Nanobody designs against an Nlp family transcriptional regulator

Target, an Nlp family transcriptional regulator from Gammaproteobacteria: MSKQKAHSNQDWHRQDVLAEIRKKGVSLAELGRHHGYENPTTLYNVFKAPYPKVEKIIAEFLGTKPEAIWPSRYVNKGVSKFSTTTVSTQQQVA

Starting nanobody, numbered sequentially along the chain: DVQLVESGGGLVQPGGSLRLSCAASESIFKTYAIAWYRQGPGEQRELVAVIFSSGITFYADSVKGRFTISRDNAKNMVYLLMSNLRPEDTAVYYCNRSIHAPWGQGTQVTVSS

Co-folded model of the target and the binder:
């Protein structure tokens, strides 16, 4: 069972992620359009459930790794092992 | 352990061209988007262009159609080709992977007649 660490394993708040993108002068919608996503609501789904492709785009743009922004989604180091579309609490992999 | 290092700045006439270079470590080059920023006298640093490891690019509106960002995977280099330069492009140019990473010395570009 993975143990959560209060300050090193907490996912960033969505507003902090959006703010970092906007500090670079770009909206999430613009970032998505440059990556072939015409509907900005699609990229917003990253905040609702694991979405490894969009997580990687955002993390790469911000100069970090997806596990730094969403540590709860990468407990087992492998994106595919953790990726379920409905996982909102990161209490396992038990 | 390895920083991004900017080079290629200089003095150029309006309408001229200049190519900036950004040397990166292999790990940074393969892992992160690399971006050019600039800071004019008395101004805040602003994003100019981004290139992702996939090769996807993004440009600030002020430089679209005049600047081209590119990468050379064999040399771990990112380039900014600046064409049709204007006096308002005068700035110190920096390359970086994040606004929160340490900034290098930058490279001065001066567009003046």

All structures and binding effects described here were predicted by computation, and none was measured in a laboratory.

The first design made the change Phe52Arg in the binder's CDR2, where the ring had rested against target Leu31, His35, Glu60 and Phe61. Predicted binding was far weaker, and the starting design remained the incumbent. No reliable binding arrangement emerged, probably because a flexible, charged side chain suited this largely nonpolar patch poorly.

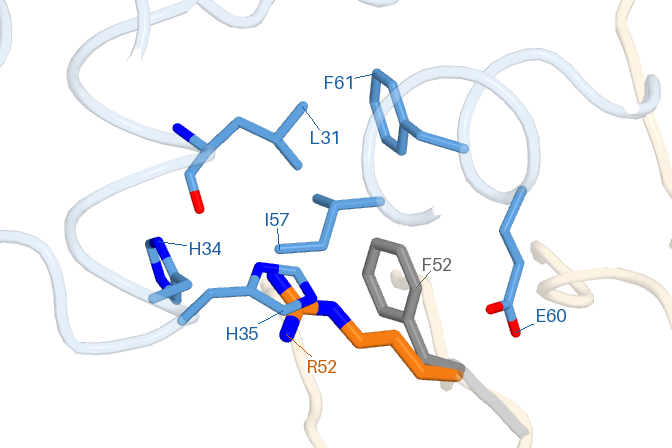
Phe52Arg laid onto the earlier pose near target Leu31, His35, Glu60 and Phe61, with the old side chain gray, the new one orange and target residues blue. Dashes in these pictures mark polar contacts in a single prediction; the discussion ignores those that don't recur across predictions.

Ser53Pro replaced a CDR2 serine that hydrogen-bonded to target Glu60 through both backbone and side chain. The design ranked far lower and could not be placed with confidence. Proline has neither a backbone NH nor a hydroxyl, so it presumably forfeited both bonds.

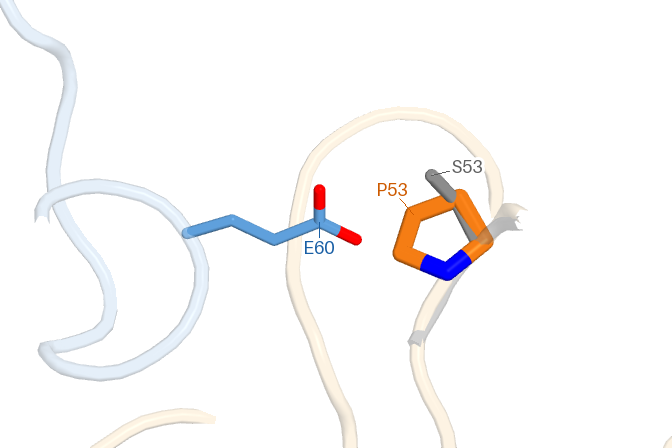
Ser53Pro laid onto the earlier pose beside target Glu60.

In CDR1, Ala33Val enlarged a residue that lay against target Glu60 and made backbone hydrogen bonds to it. Predicted affinity was much lower, with no dependable model of the complex. A branched side chain may have obstructed the close approach those bonds required.

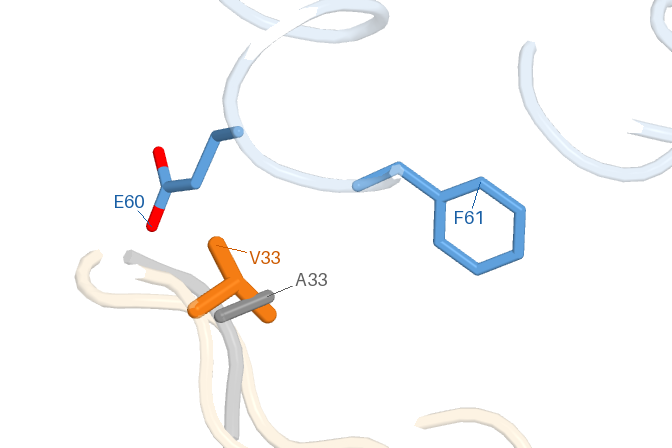
Ala33Val laid onto the earlier pose near target Glu60 and Phe61.

Ile56Val shortened a CDR2 side chain that touched target His35. This change was expected to enhance affinity, and the design became the incumbent. Val56 contacted both His34 and His35 of the target, suggesting that the shorter nonpolar group settled more easily against the pair.

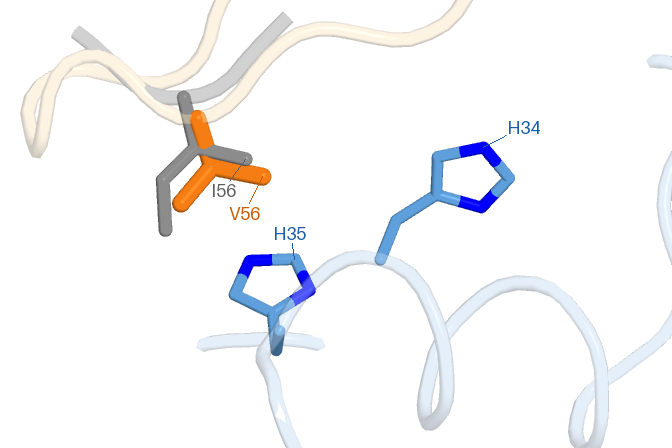
Ile56Val beside target His34 and His35.

Phe58Tyr added a hydroxyl to a CDR2 ring that, in the incumbent, met target Val26, Leu31, His34 and Phe61. Predicted binding was much weaker. The nanobody adopted a different pose, in which Tyr58 kept only Phe61 of those partners. The hydroxyl may have been hard to accommodate in such nonpolar surroundings.

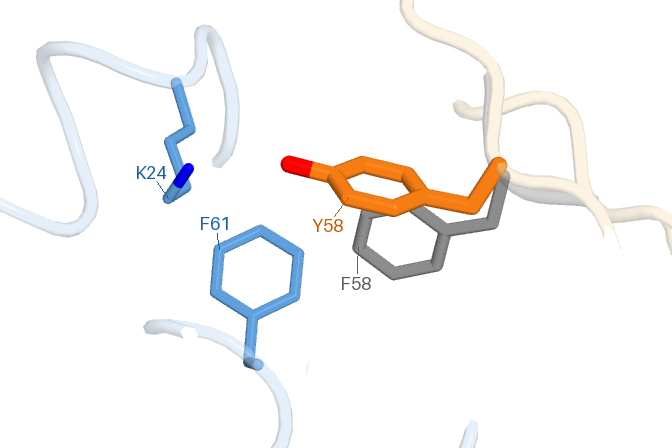
Phe58Tyr near target Lys24 and Phe61, with the old binder laid onto the new pose.

Val56Ile + His100Phe restored the isoleucine beside target His34 and His35 and replaced a CDR3 histidine that touched and hydrogen-bonded to target Glu20. The pair ranked far lower and gave no trustworthy pose. Since the starting design had tolerated Ile56, the likelier cause was Phe100, whose ring could not hydrogen-bond to the carboxylate.

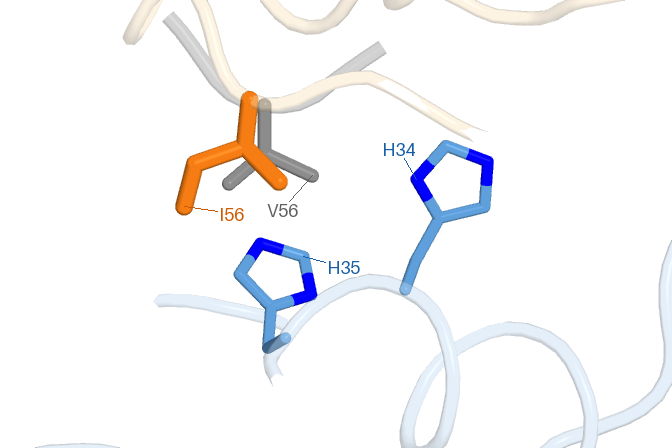
The Val56Ile change beside target His34 and His35.

Phe52Thr put a small polar residue in place of the binder's ring against target Leu31, His35, Glu60 and Phe61. It was expected to reduce affinity sharply. The complex could not be modelled reliably, and threonine was probably too short to span the patch.

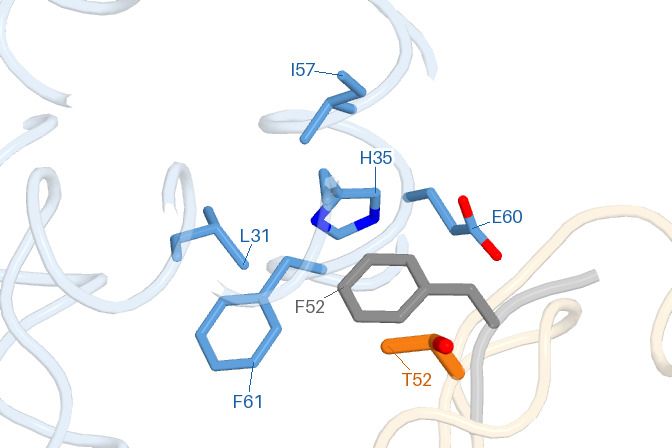
Phe52Thr near target Leu31, His35, Ile57, Glu60 and Phe61.

Val56Ser changed the binder's contact with target His34 and His35 from nonpolar to polar. Predicted affinity fell steeply. Ser56 only grazed His35, which suggested that the position needed some hydrocarbon bulk, as valine and isoleucine both supplied.

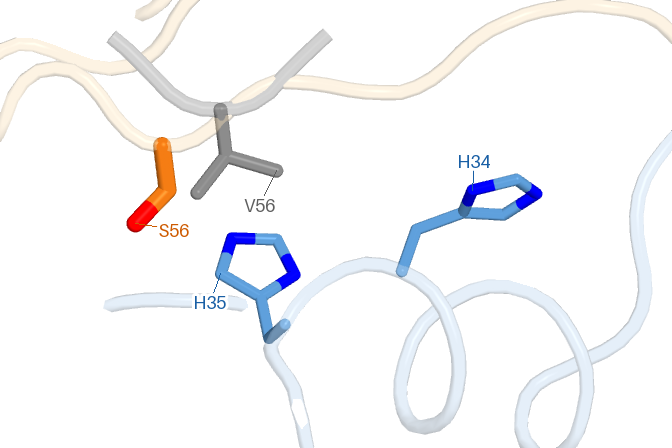
Val56Ser beside target His34 and His35.

Arg97Asn removed a CDR3 arginine that hydrogen-bonded to the backbone of target Gly63. Predicted binding was stronger, and this design became the incumbent, with Val56 carried forward. Asn97 made only glancing contact with target Lys24, Phe61, Leu62 and Gly63, while binder Ile99 gained contact with Lys24. Removing a long, positive side chain near that lysine may have let the loop sit closer.

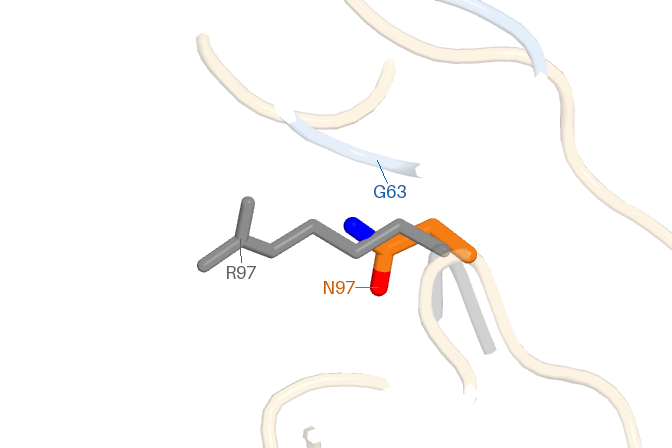
Arg97Asn near target Gly63.

Phe52Leu + Phe58Leu replaced two CDR2 rings, the first lying against target Leu31, His35, Glu60 and Phe61, the second against Val26, Leu31, His34 and Phe61. The design ranked far below the incumbent, and its placement was uncertain. Two leucines probably covered too little of this surface, although the pair could not show which change mattered.

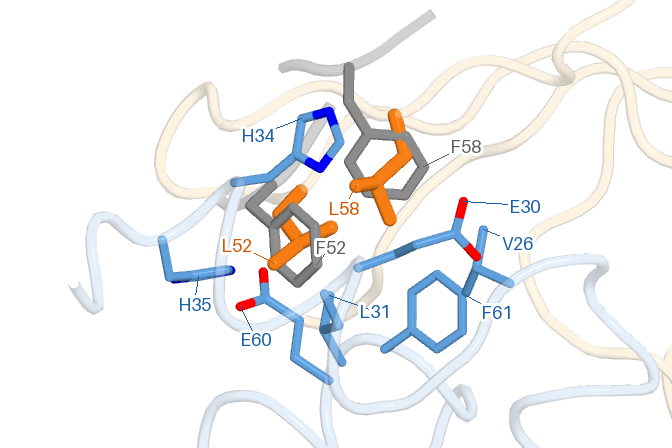
Phe52Leu + Phe58Leu near target Val26, Leu31, His34, His35, Glu60 and Phe61.

Tyr32Gln + Ser98Ile altered a CDR1 tyrosine resting on target Gly63 and Thr64 and a CDR3 serine that brushed Lys24, Leu62 and Gly63. Predicted affinity was far lower. Gln32 kept only Gly63, Ile98 just reached Lys24, and binder Ile99 traded target Lys23 for Leu62. The lost ring, a displaced CDR3 or both could have been responsible.

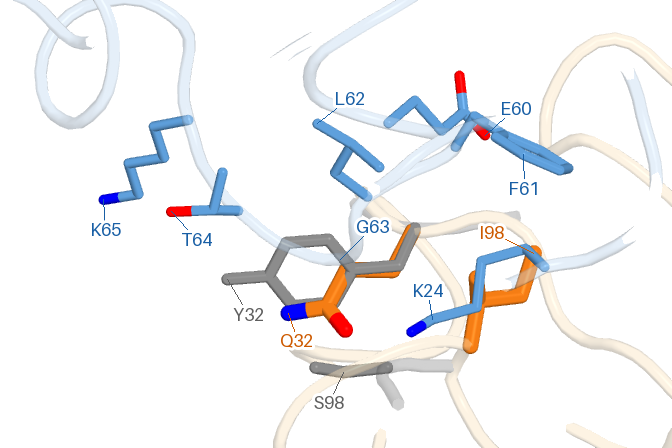
Tyr32Gln + Ser98Ile near target Lys24, Leu62, Gly63 and Thr64.

Phe52Leu was then made alone, at the binder's contact with target Leu31, His35, Glu60 and Phe61. Predicted binding was much weaker, with no credible pose. This change was therefore enough to account for the earlier double-leucine result, and it implied that the site needed a broad, flat ring as well as hydrophobicity.

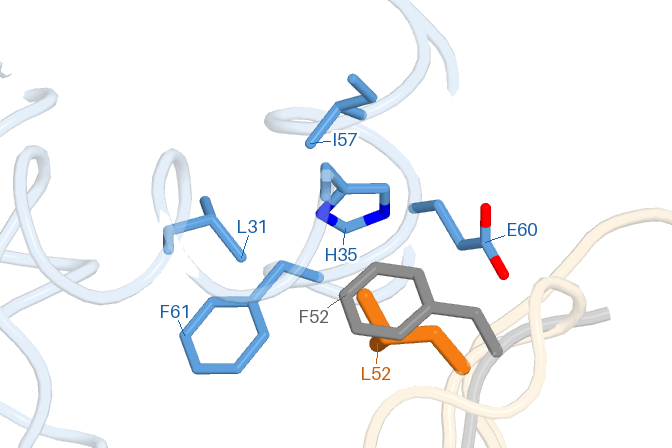
Phe52Leu near target Leu31, His35, Ile57, Glu60 and Phe61.

Phe58Ile + Asn97Phe removed the binder's ring against target Val26, Leu31, His34 and Phe61, and added one where asparagine had lightly touched Lys24, Phe61, Leu62 and Gly63. The design ranked higher and became the incumbent, keeping both changes and Val56. Ile58 contacted only His34, while Phe97 made a backbone hydrogen bond to Lys24. That bond may have offset the reduced contact at 58, but it did not involve the new ring, and neither change could be credited separately.

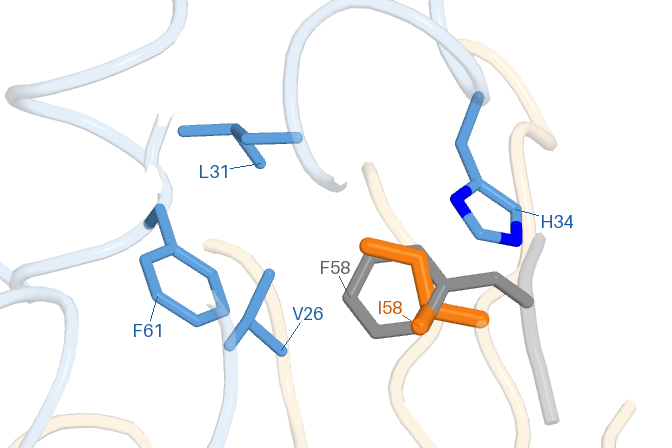
The Phe58Ile change near target Val26, Leu31, His34 and Phe61.

Ala33Val + Ser98Gly changed the binder alanine that lay against target Glu60 with a backbone-to-backbone hydrogen bond, and the serine that skimmed Leu62 and Gly63. Together they were expected to reduce affinity greatly. Val33 still touched Glu60 but lost the bond, and Gly98 remained marginal. Binder Tyr37 gained a hydrogen bond to target Lys24, but Phe97 lost its own, and binder Leu47 and Ile99 lost target Gly25 and Lys23, respectively. Crowding by valine would fit its earlier result, though glycine may also have loosened CDR3.

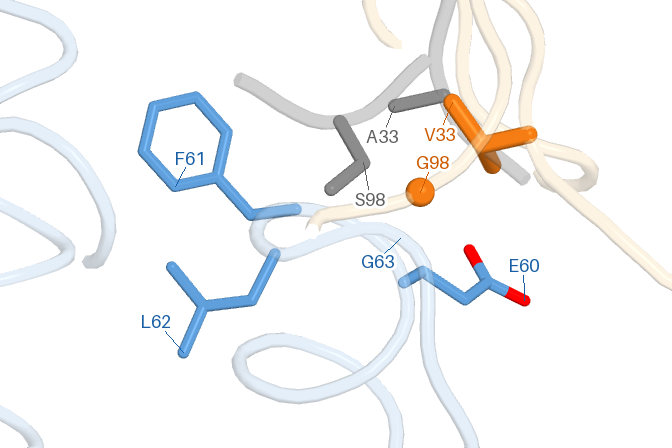
Ala33Val + Ser98Gly near target Glu60, Phe61, Leu62 and Gly63.

Ala33Trp placed a much larger side chain at the binder's backbone contact with target Glu60. The design ranked far lower, and no convincing complex was obtained. As with valine, there was probably too little room.

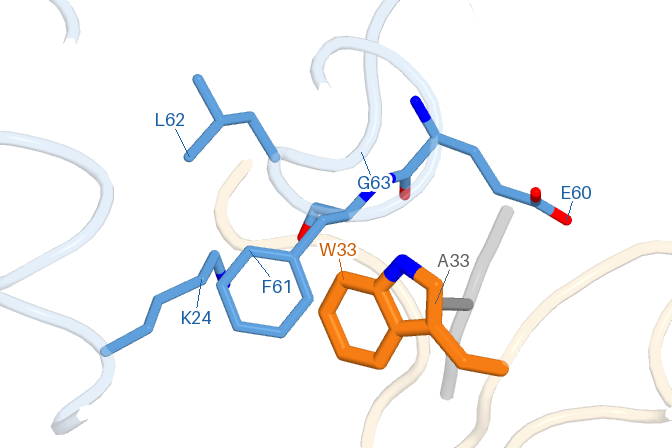
Ala33Trp near target Lys24, Glu60, Phe61, Leu62 and Gly63.

Phe52Thr was repeated on the current incumbent, whose ring still met target Leu31, His35, Glu60 and Phe61. Predicted affinity was again far lower. This time a pose was obtained, with Thr52 only grazing His35 and Glu60. Binder Thr57 gained a backbone hydrogen bond to target His34, and Ile99 lost target Lys24. The added bond apparently could not replace the ring's packing.

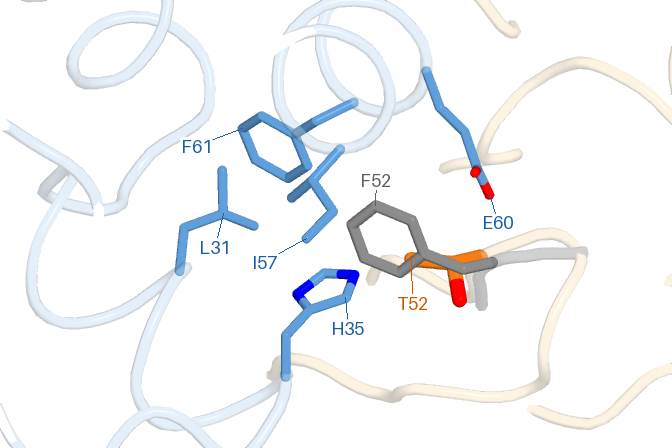
Phe52Thr near target Leu31, His35, Ile57, Glu60 and Phe61.

The best design overall carried Ile56Val + Phe58Ile + Arg97Phe relative to the start. It ranked far higher than the starting design, and its interface was predicted with confidence.

Final sequence: DVQLVESGGGLVQPGGSLRLSCAASESIFKTYAIAWYRQGPGEQRELVAVIFSSGVTIYADSVKGRFTISRDNAKNMVYLLMSNLRPEDTAVYYCNFSIHAPWGQGTQVTVSS

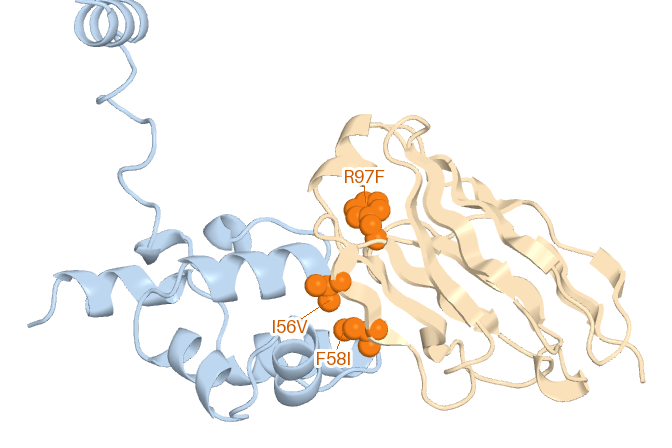
The final complex, with the target pale blue, the binder pale orange and side chains differing from the start as orange spheres.

The predictions favored a binder with phenylalanine at 52, covering target Leu31, His35, Glu60 and Phe61, and with Ala33 and Ser53 hydrogen-bonding to target Glu60. Beside the target's His34 and His35, they favored a compact nonpolar residue, valine, at 56. Isoleucine at 58 and phenylalanine at 97 were favored as a pair, and asparagine at 97 also ranked above arginine. The best design kept Tyr32 against target Gly63 and Thr64, and His100 bonded to target Glu20, though both were changed only alongside other residues. Binder Leu47 and Ile99 around target Lys24, and Val50 against target Phe61, were never varied. The predictions disfavored arginine, threonine or leucine at 52, extra bulk at 33, proline at 53, serine at 56 and tyrosine at 58.